A minibinder against a bacterial DUF488 domain-containing protein

A methionine sits on a helical surface of the target, a bacterial DUF488 domain-containing protein, between an arginine and an asparagine. Nearby lie a proline, aromatic rings and acidic side chains.

Target sequence: MPQVNRLKLPSASAKQQVVRQGLWNDGRTAESADFFTIGYTGRKTEELLETLRSAGVRTLLDVRQTPVSMYRPELSKSNLRQLVESYGMLYVHMPELGVPRDIRAKAIETGSRDAIWEWYDEYVVDPYLRMNLHHFLNSVEHPVAMMCVEIDPAECHRHRLFLALEGMGLRGFDL

Starting binder, 73 residues: NNLEKLLEFAAAQKKAFKEFYEERKKKVSPEELEKRMRHIAAIGYSGLKQKEKDLGVSLGLSEEEFYNYLMSN

A model of the two together, with the target as the first chain:
């Protein structure tokens, strides 16, 4: 019989994932979530896709303004769509939920992300939800995961969408 | 019918747009207000185009024509 001590232990990346999710999602569970967010920095591509599949995600919503990754070309739009679909999920790119290039450039110039978040809430999140809410709720298969670059949701515009959707009564979980 | 649903959707967008306009019109210069409202209109236009796709009908509006619709009384 194989020895129990020869079973694979979770990788260091898997342990980091569990700890991070615990810090981000105090009191929430993935099982009760209506929607998810996810970032890909620091994750292997297969780990990203398996995390989404294991959570039961039906649609990956790519909320990057420009869906290109120079250093990880498999995460650029057309390549990523093929991978996501090979895992049995749908891929939708919503550039209208991204941060416009000129706004992102101003944040880099000033060294402040707070101005981005105030602008993004006011000119992207609030208008999208107030003008297009039924589209968001009815035009894609749920649950969705909204994806951008940064591993920490607080560093990404996806967290503004997270907070706004929770303000409407949906339950979120940061993967 | 689907055209009526599309017109109701667009009318709801216009109502929200006018609320955004009223909230902002005295806070910034007219030039800045127009720039900001055109960005909000672009957000709405993306939703309109997807709603048209879902319903299989179109109002046939360009983005500029949609902005003018949102701004109209």
């Amino acid at each position: 019989m194989p020895q129990v001590n020869r079973l694979k232990l979770p990788s260091a990346s898997a342990k980091q994932q569990v700890v991070r999710q615990g810090l981000w999602n105090d009191g929430r569970t993935a099982e009760s979530a209506d929607f998810f967010t996810i970032g890909y920095t620091g994750r292997k591509t297969e780990e990203l896709l398996e995390t989404l599949r294991s959570a039961g995600v039906r649609t990956l919503l790519d909320v990057r303004q420009t869906p290109v990754s120079m250093y990880r070309p498999e995460l650029s739009k057309s390549n990523l769509r093929q991978l996501v679909e090979s895992y049995g999920m749908l891929y939708v790119h919503m550039p209208e939920l991204g941060v416009p290039r000129d706004i992102r450039a101003k944040a880099i110039e000033t060294g402040s992300r707070d101005a981005i978040w105030e602008w993004y809430d006011e000119y992207v999140v609030d208008p999208y939800l107030r003008m297009n809410l039924h589209h968001f709720l009815n035009s894609v298969e749920h649950p969705v995961a909204m994806m951008c670059v940064e591993i920490d949701p607080a560093e990404c515009h996806r967290h503004r969408l997270f907070l706004a959707l929770e303000g409407m009564g949906l339950r979120g979980f940061d993967l | 019918n689907n055209l009526e649903k599309l017109l109701e959707f667009a009318a709801a967008q216009k109502k929200a747009f006018k609320e955004f306009y009223e909230e902002r019109k005295k806070k910034v210069s007219p030039e800045e207000l127009e720039k900001r409202m055109r960005h909000i209109a672009a957000i709405g236009y993306s939703g309109l185009k997807q709603k048209e796709k879902d319903l299989g009908v179109s109002l046939g509006l360009s983005e500029e024509e949609f902005y003018n619709y949102l701004m109209s009384n």

Nothing here has been assayed; all structures and effects on binding are a model's predictions. The binder's first helix lies along target Arg130 and Met131, and its second runs from target Trp119 to His135. Each candidate carries one mutation of the current lead, initially the starting binder.

The first candidate is Phe20Glu. In the binder's first helix, Phe20 rests against target Asp126, Pro127, Arg130 and Met131. In this variant, the predicted interaction is greatly weakened. No reliable pose emerges, but a carboxylate probably suits neither the nonpolar proline and methionine nor the acidic Asp126.

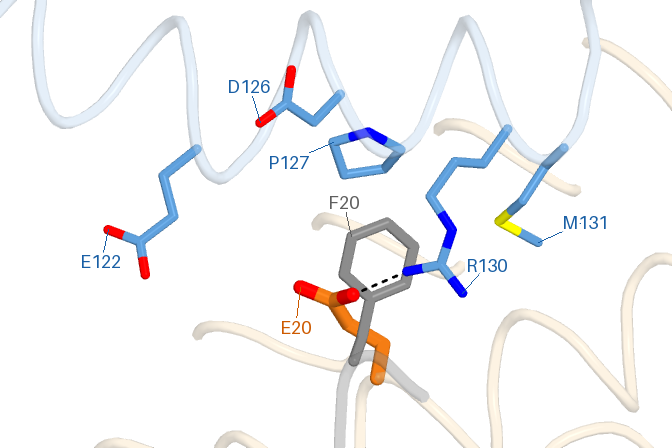
Phe20Glu, with the old side chain gray, the new one orange, and target residues including Asp126, Pro127, Arg130 and Met131 blue. Here and below, any dashes link polar atoms that lie close in one sampled model; the text counts only contacts that most of the models share.

Arg24Lys alters a first-helix residue that leans on target Glu122 and Tyr123 and forms a salt bridge with Glu122. Following this mutation, the binder is expected to bind less tightly. Lysine keeps the bridge but loses the packing, suggesting that arginine's broad guanidinium group supplies useful surface as well as charge.

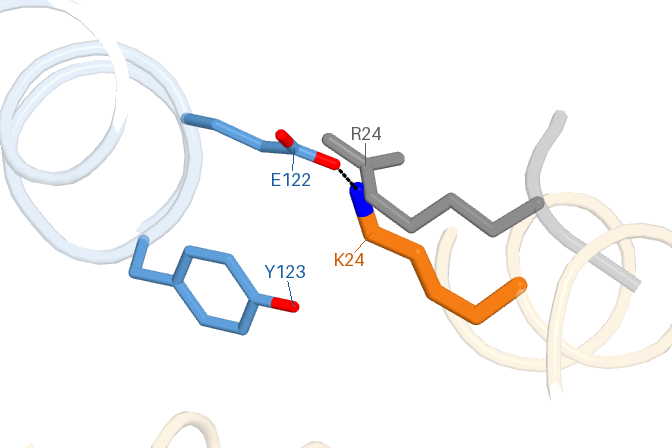
Arg24Lys beside target Glu122 and Tyr123.

Gly47Ser adds a hydroxyl-bearing side chain to the second helix, where glycine only grazes target Asn132. With it in place, the modelled binder appears to underperform the current lead. Serine hydrogen-bonds to Asn132, but binder residues 20, 24 and 43 each lose some packing, which may outweigh the new bond.

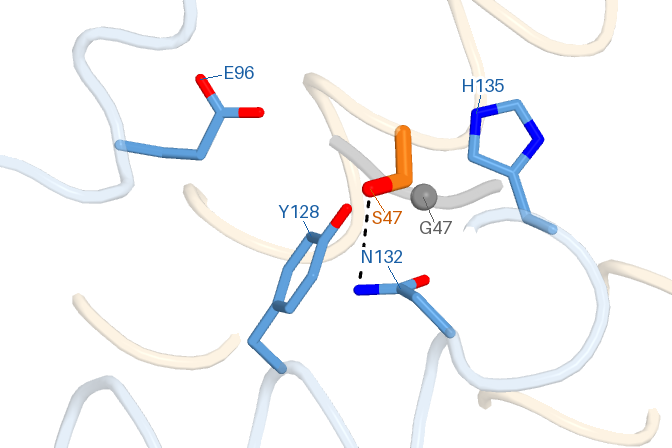
Gly47Ser with target Tyr128, Asn132 and His135.

Gln13Ile replaces a first-helix glutamine that lies against target Met131 and hydrogen-bonds to Asn132. This binder is a predicted hit comparable to the current lead, and is not adopted. Isoleucine loses the bond and scarcely reaches Met131, so the glutamine's contacts seem dispensable.

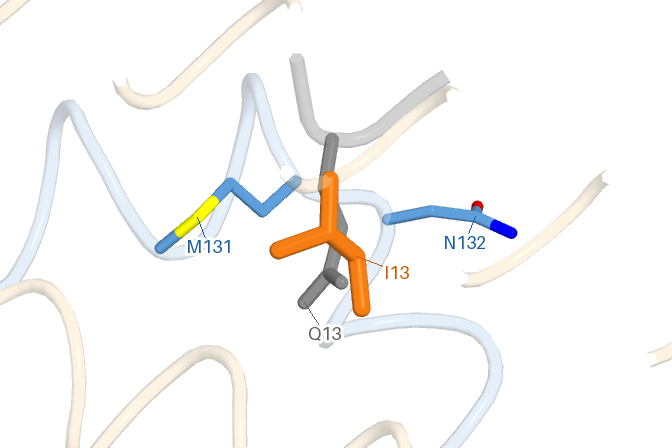
Gln13Ile near target Met131 and Asn132.

Gly47Arg returns to the glycine at the fringe of target Asn132. What is modelled here is a long, cationic replacement, and it appears to impair binding severely. The binder cannot be placed with confidence; bulk and charge may be hard to accommodate so near the target.

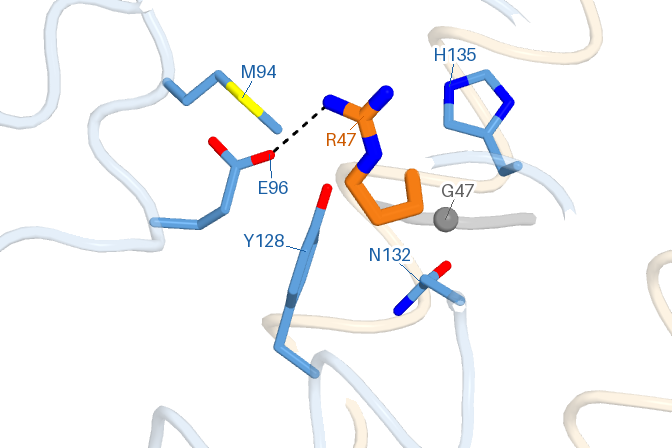
Gly47Arg with target Glu96, Tyr128, Asn132 and His135.

Phe20Tyr adds a hydroxyl to the ring that covers target Asp126, Pro127, Arg130 and Met131. The prediction is that it weakens binding. Tyrosine hydrogen-bonds to the backbone of target Glu122 but leaves Met131, and binder Ile43 parts from target Pro127. The polar tip plausibly draws the ring away from its nonpolar seat.

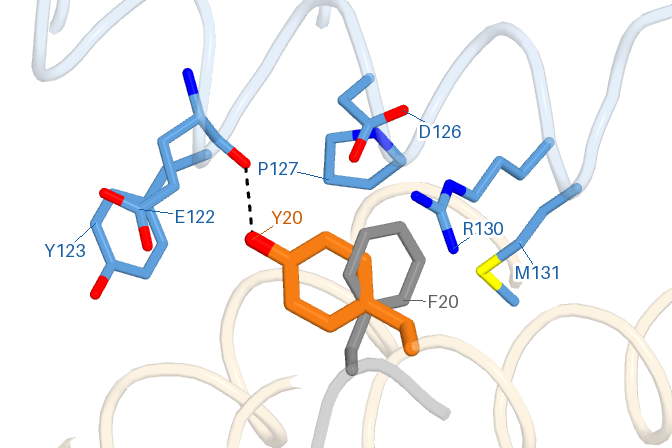
Phe20Tyr among target Glu122, Pro127, Arg130 and Met131.

Phe20Leu offers the same patch a smaller, aliphatic side chain. In this variant, the computed interaction is strengthened, and it becomes the current lead. Leucine keeps target Pro127, Arg130 and Met131 while releasing Asp126, which gains a salt bridge with binder Arg24. A compact hydrophobe probably covers the nonpolar surface while leaving the aspartate accessible.

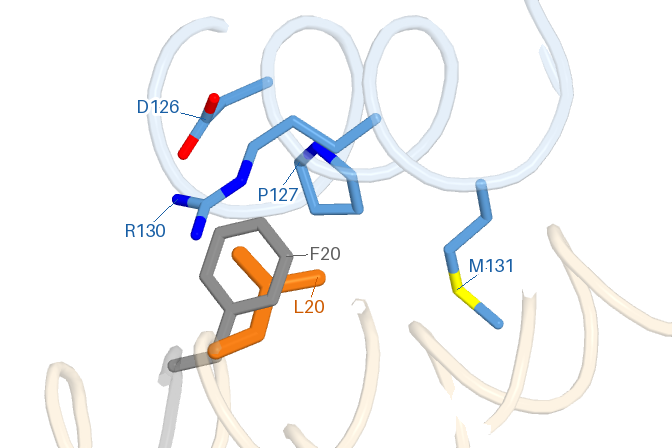
Phe20Leu with target Asp126, Pro127, Arg130 and Met131.

Glu23Lys reverses a first-helix charge that pairs with target Arg130 and sits close to the like-charged Asp126. Following this mutation, the binder is predicted to bind much less tightly. Lysine loses the salt bridge and hardly meets Asp126, so the target arginine seems to dictate the charge preferred here.

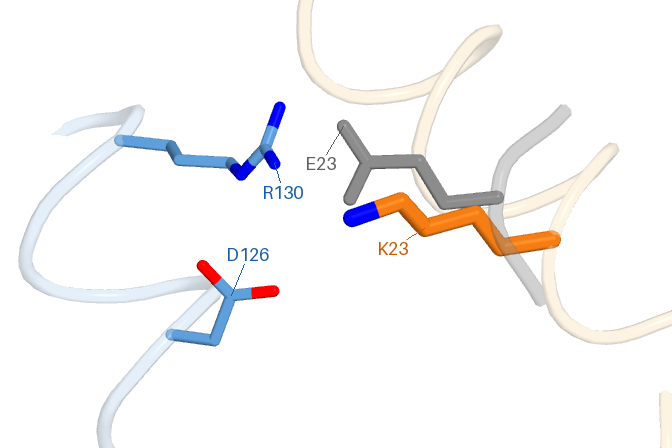
Glu23Lys beside target Asp126 and Arg130.

Ile43Thr changes a second-helix residue nestled against target Val124, Pro127 and Tyr128, its backbone hydrogen-bonded to Asn132. With threonine in place, the modelled binder appears to fall far short of the current lead. There is no dependable pose to inspect, but a shorter, polar side chain would likely cover this hydrophobic patch poorly.

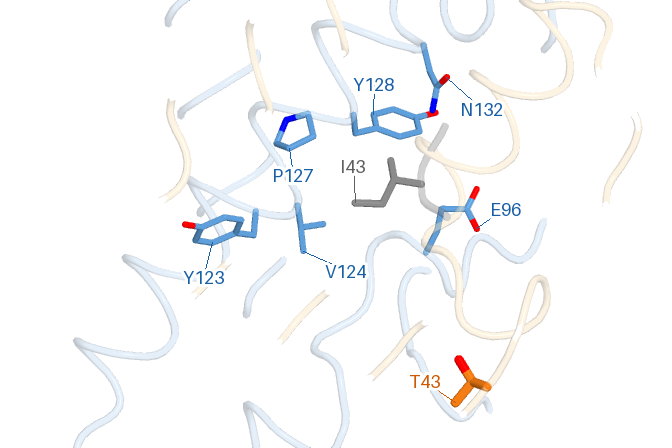
Ile43Thr, overlaid on the earlier design's pose, with target Val124, Pro127, Tyr128 and Asn132.

Lys51Met removes a charge from the second helix, where lysine rests on target His135. This binder is a stronger predicted hit and becomes the current lead, retaining Leu20. Methionine also lies against His135, while binder Asp54 shifts from touching that histidine to hydrogen-bonding with it. A neutral neighbour may suit the ring and free the aspartate from the lysine's pull.

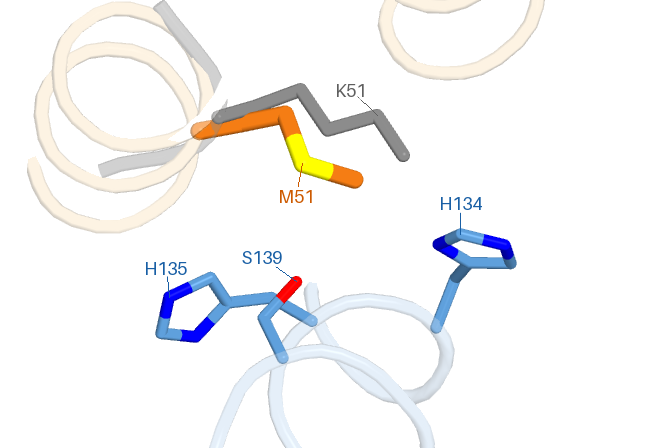
Lys51Met with target His134, His135 and Ser139.

Phe9Tyr concerns a first-helix ring in contact with target Asn132, His134 and His135. The added hydroxyl, as modelled, appears to impair binding. Tyrosine gains a hydrogen bond to Asn132 and keeps His135 but loses His134, and the bond may not repay the lost packing.

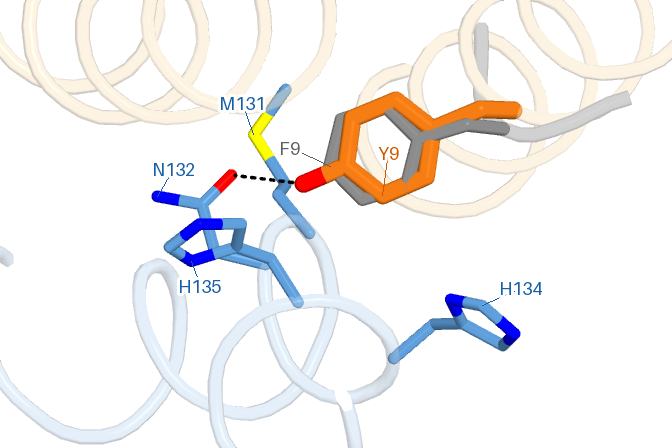
Phe9Tyr near target Asn132, His134 and His135.

Leu20Trp enlarges the side chain seated on target Pro127, Arg130 and Met131. The expectation is that it weakens binding sharply. Tryptophan keeps Pro127, reaches target Tyr123 and bonds to the Glu122 backbone, but abandons Arg130 and Met131. Binder Glu19 and Lys27 also lose salt bridges, suggesting that the indole is too large for this seat.

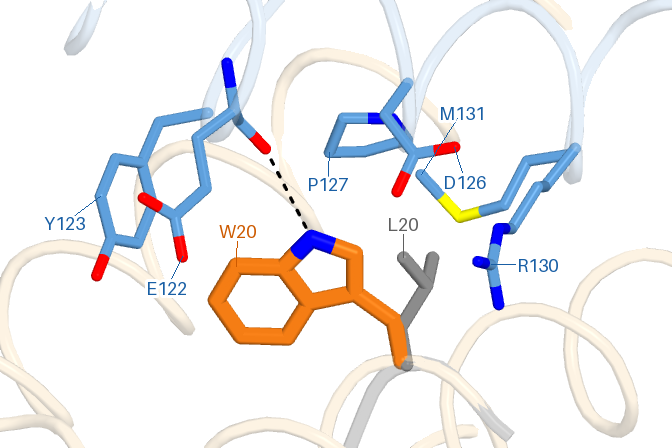
Leu20Trp among target Glu122, Tyr123, Pro127, Arg130 and Met131.

Gly47Pro puts a small nonpolar ring where glycine just brushes target Asn132. In this variant, the predicted interaction is roughly preserved, and the current lead stays. Proline meets target Asn132 and His135, while binder Asp54 loses its bond to His135 and binder Leu70 leaves target Met131. Gains and losses may cancel. Since proline is tolerated, polarity rather than size alone may explain the serine and arginine results.

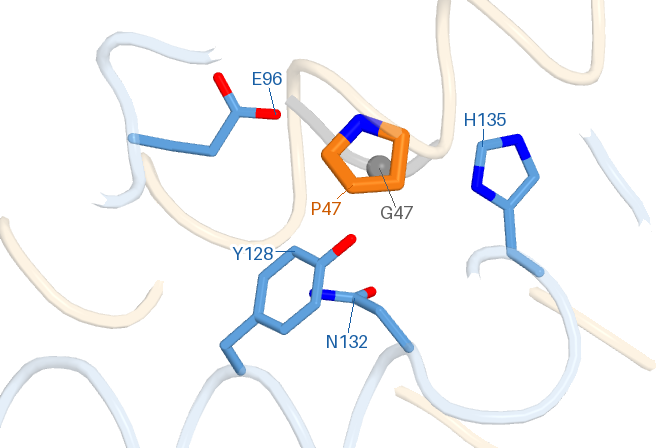
Gly47Pro with target Tyr128, Asn132 and His135.

Ile40Leu moves the branch point of a second-helix side chain lying on target Tyr123 and Pro127. Following this mutation, the binder is computed to bind far less tightly. Leucine trades Tyr123 for target Met131, binder Leu20 loses that methionine, and binder Glu19 loses its bridge to target Arg130. The altered shape apparently disturbs the fit of both helices.

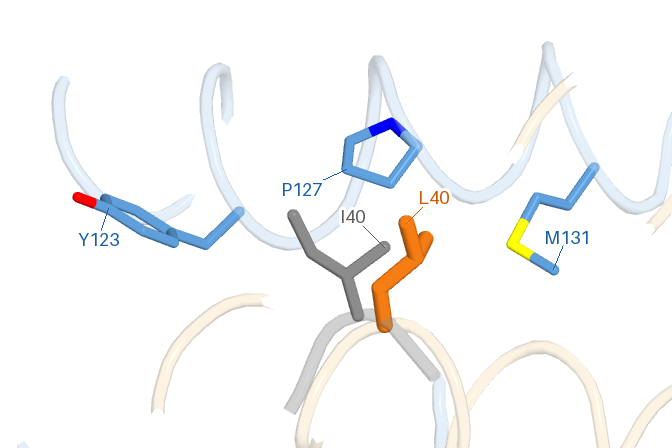
Ile40Leu beside target Tyr123, Pro127 and Met131.

Gly44Ala adds a methyl group where the second helix skims target Met131 and Asn132. With alanine in place, the modelled binder appears to match the current lead, which is kept. Alanine and binder Ile40 both gain contact with Met131 as binder Leu70 loses it, perhaps merely redistributing the packing.

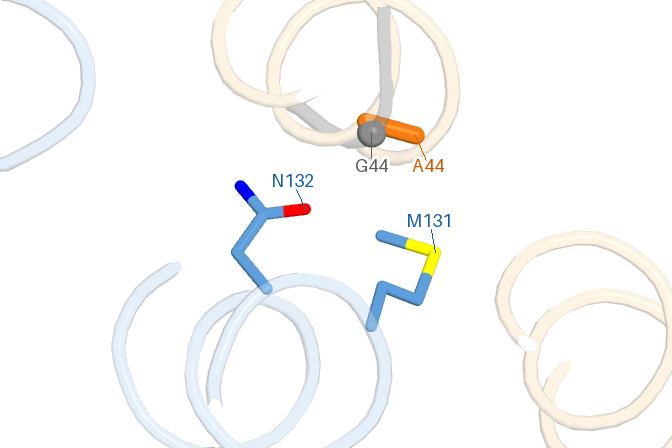
Gly44Ala near target Met131 and Asn132.

Ile43Met substitutes a longer, flexible chain for the isoleucine, which in the current lead touches target Val124 and Tyr128. This binder is a much weaker predicted hit. Methionine keeps those contacts and the backbone bond to target Asn132, and adds Pro127. However, binder His39 loses target Trp119 and Tyr123, and binder Ile40 also loses Tyr123. The extra length may lift that part of the helix away.

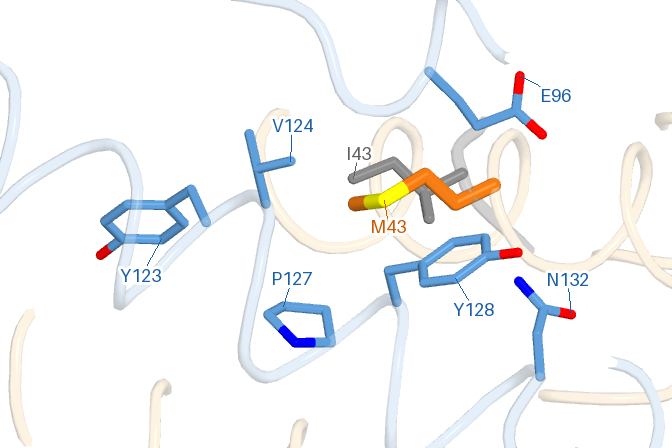
Ile43Met with target Tyr123, Val124, Pro127 and Tyr128.

The best design overall carries Phe20Leu and Lys51Met. It is predicted to bind far better than the starting binder, with a confidently modelled interface.

Final sequence: NNLEKLLEFAAAQKKAFKELYEERKKKVSPEELEKRMRHIAAIGYSGLKQMEKDLGVSLGLSEEEFYNYLMSN

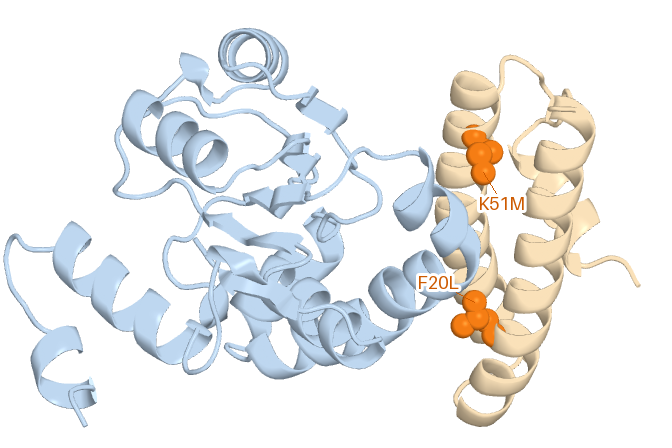
The final complex, with the target pale blue, the binder pale orange, and the side chains changed by Phe20Leu and Lys51Met as orange spheres.

The predictions favor a closely fitted hydrophobic core over target Tyr123, Val124, Pro127, Tyr128 and Met131. Binder position 20 does best with compact leucine, ahead of aromatic rings or an acid. Positions 40 and 43 favor isoleucine, with even similar hydrophobes faring badly. Near the target histidines, the preferred binder residues are phenylalanine at 9 and methionine at 51. Beside the core, the predictions favor binder Glu23 facing target Arg130, and binder Arg24 facing target Glu122 and Asp126.

There is some latitude at binder positions 13, 44 and 47, where isoleucine, alanine and proline respectively change predicted binding little. The changes to avoid are charge reversal at 23, polar side chains at 20, 43 or 47, and new hydrogen bonds gained at the expense of existing packing.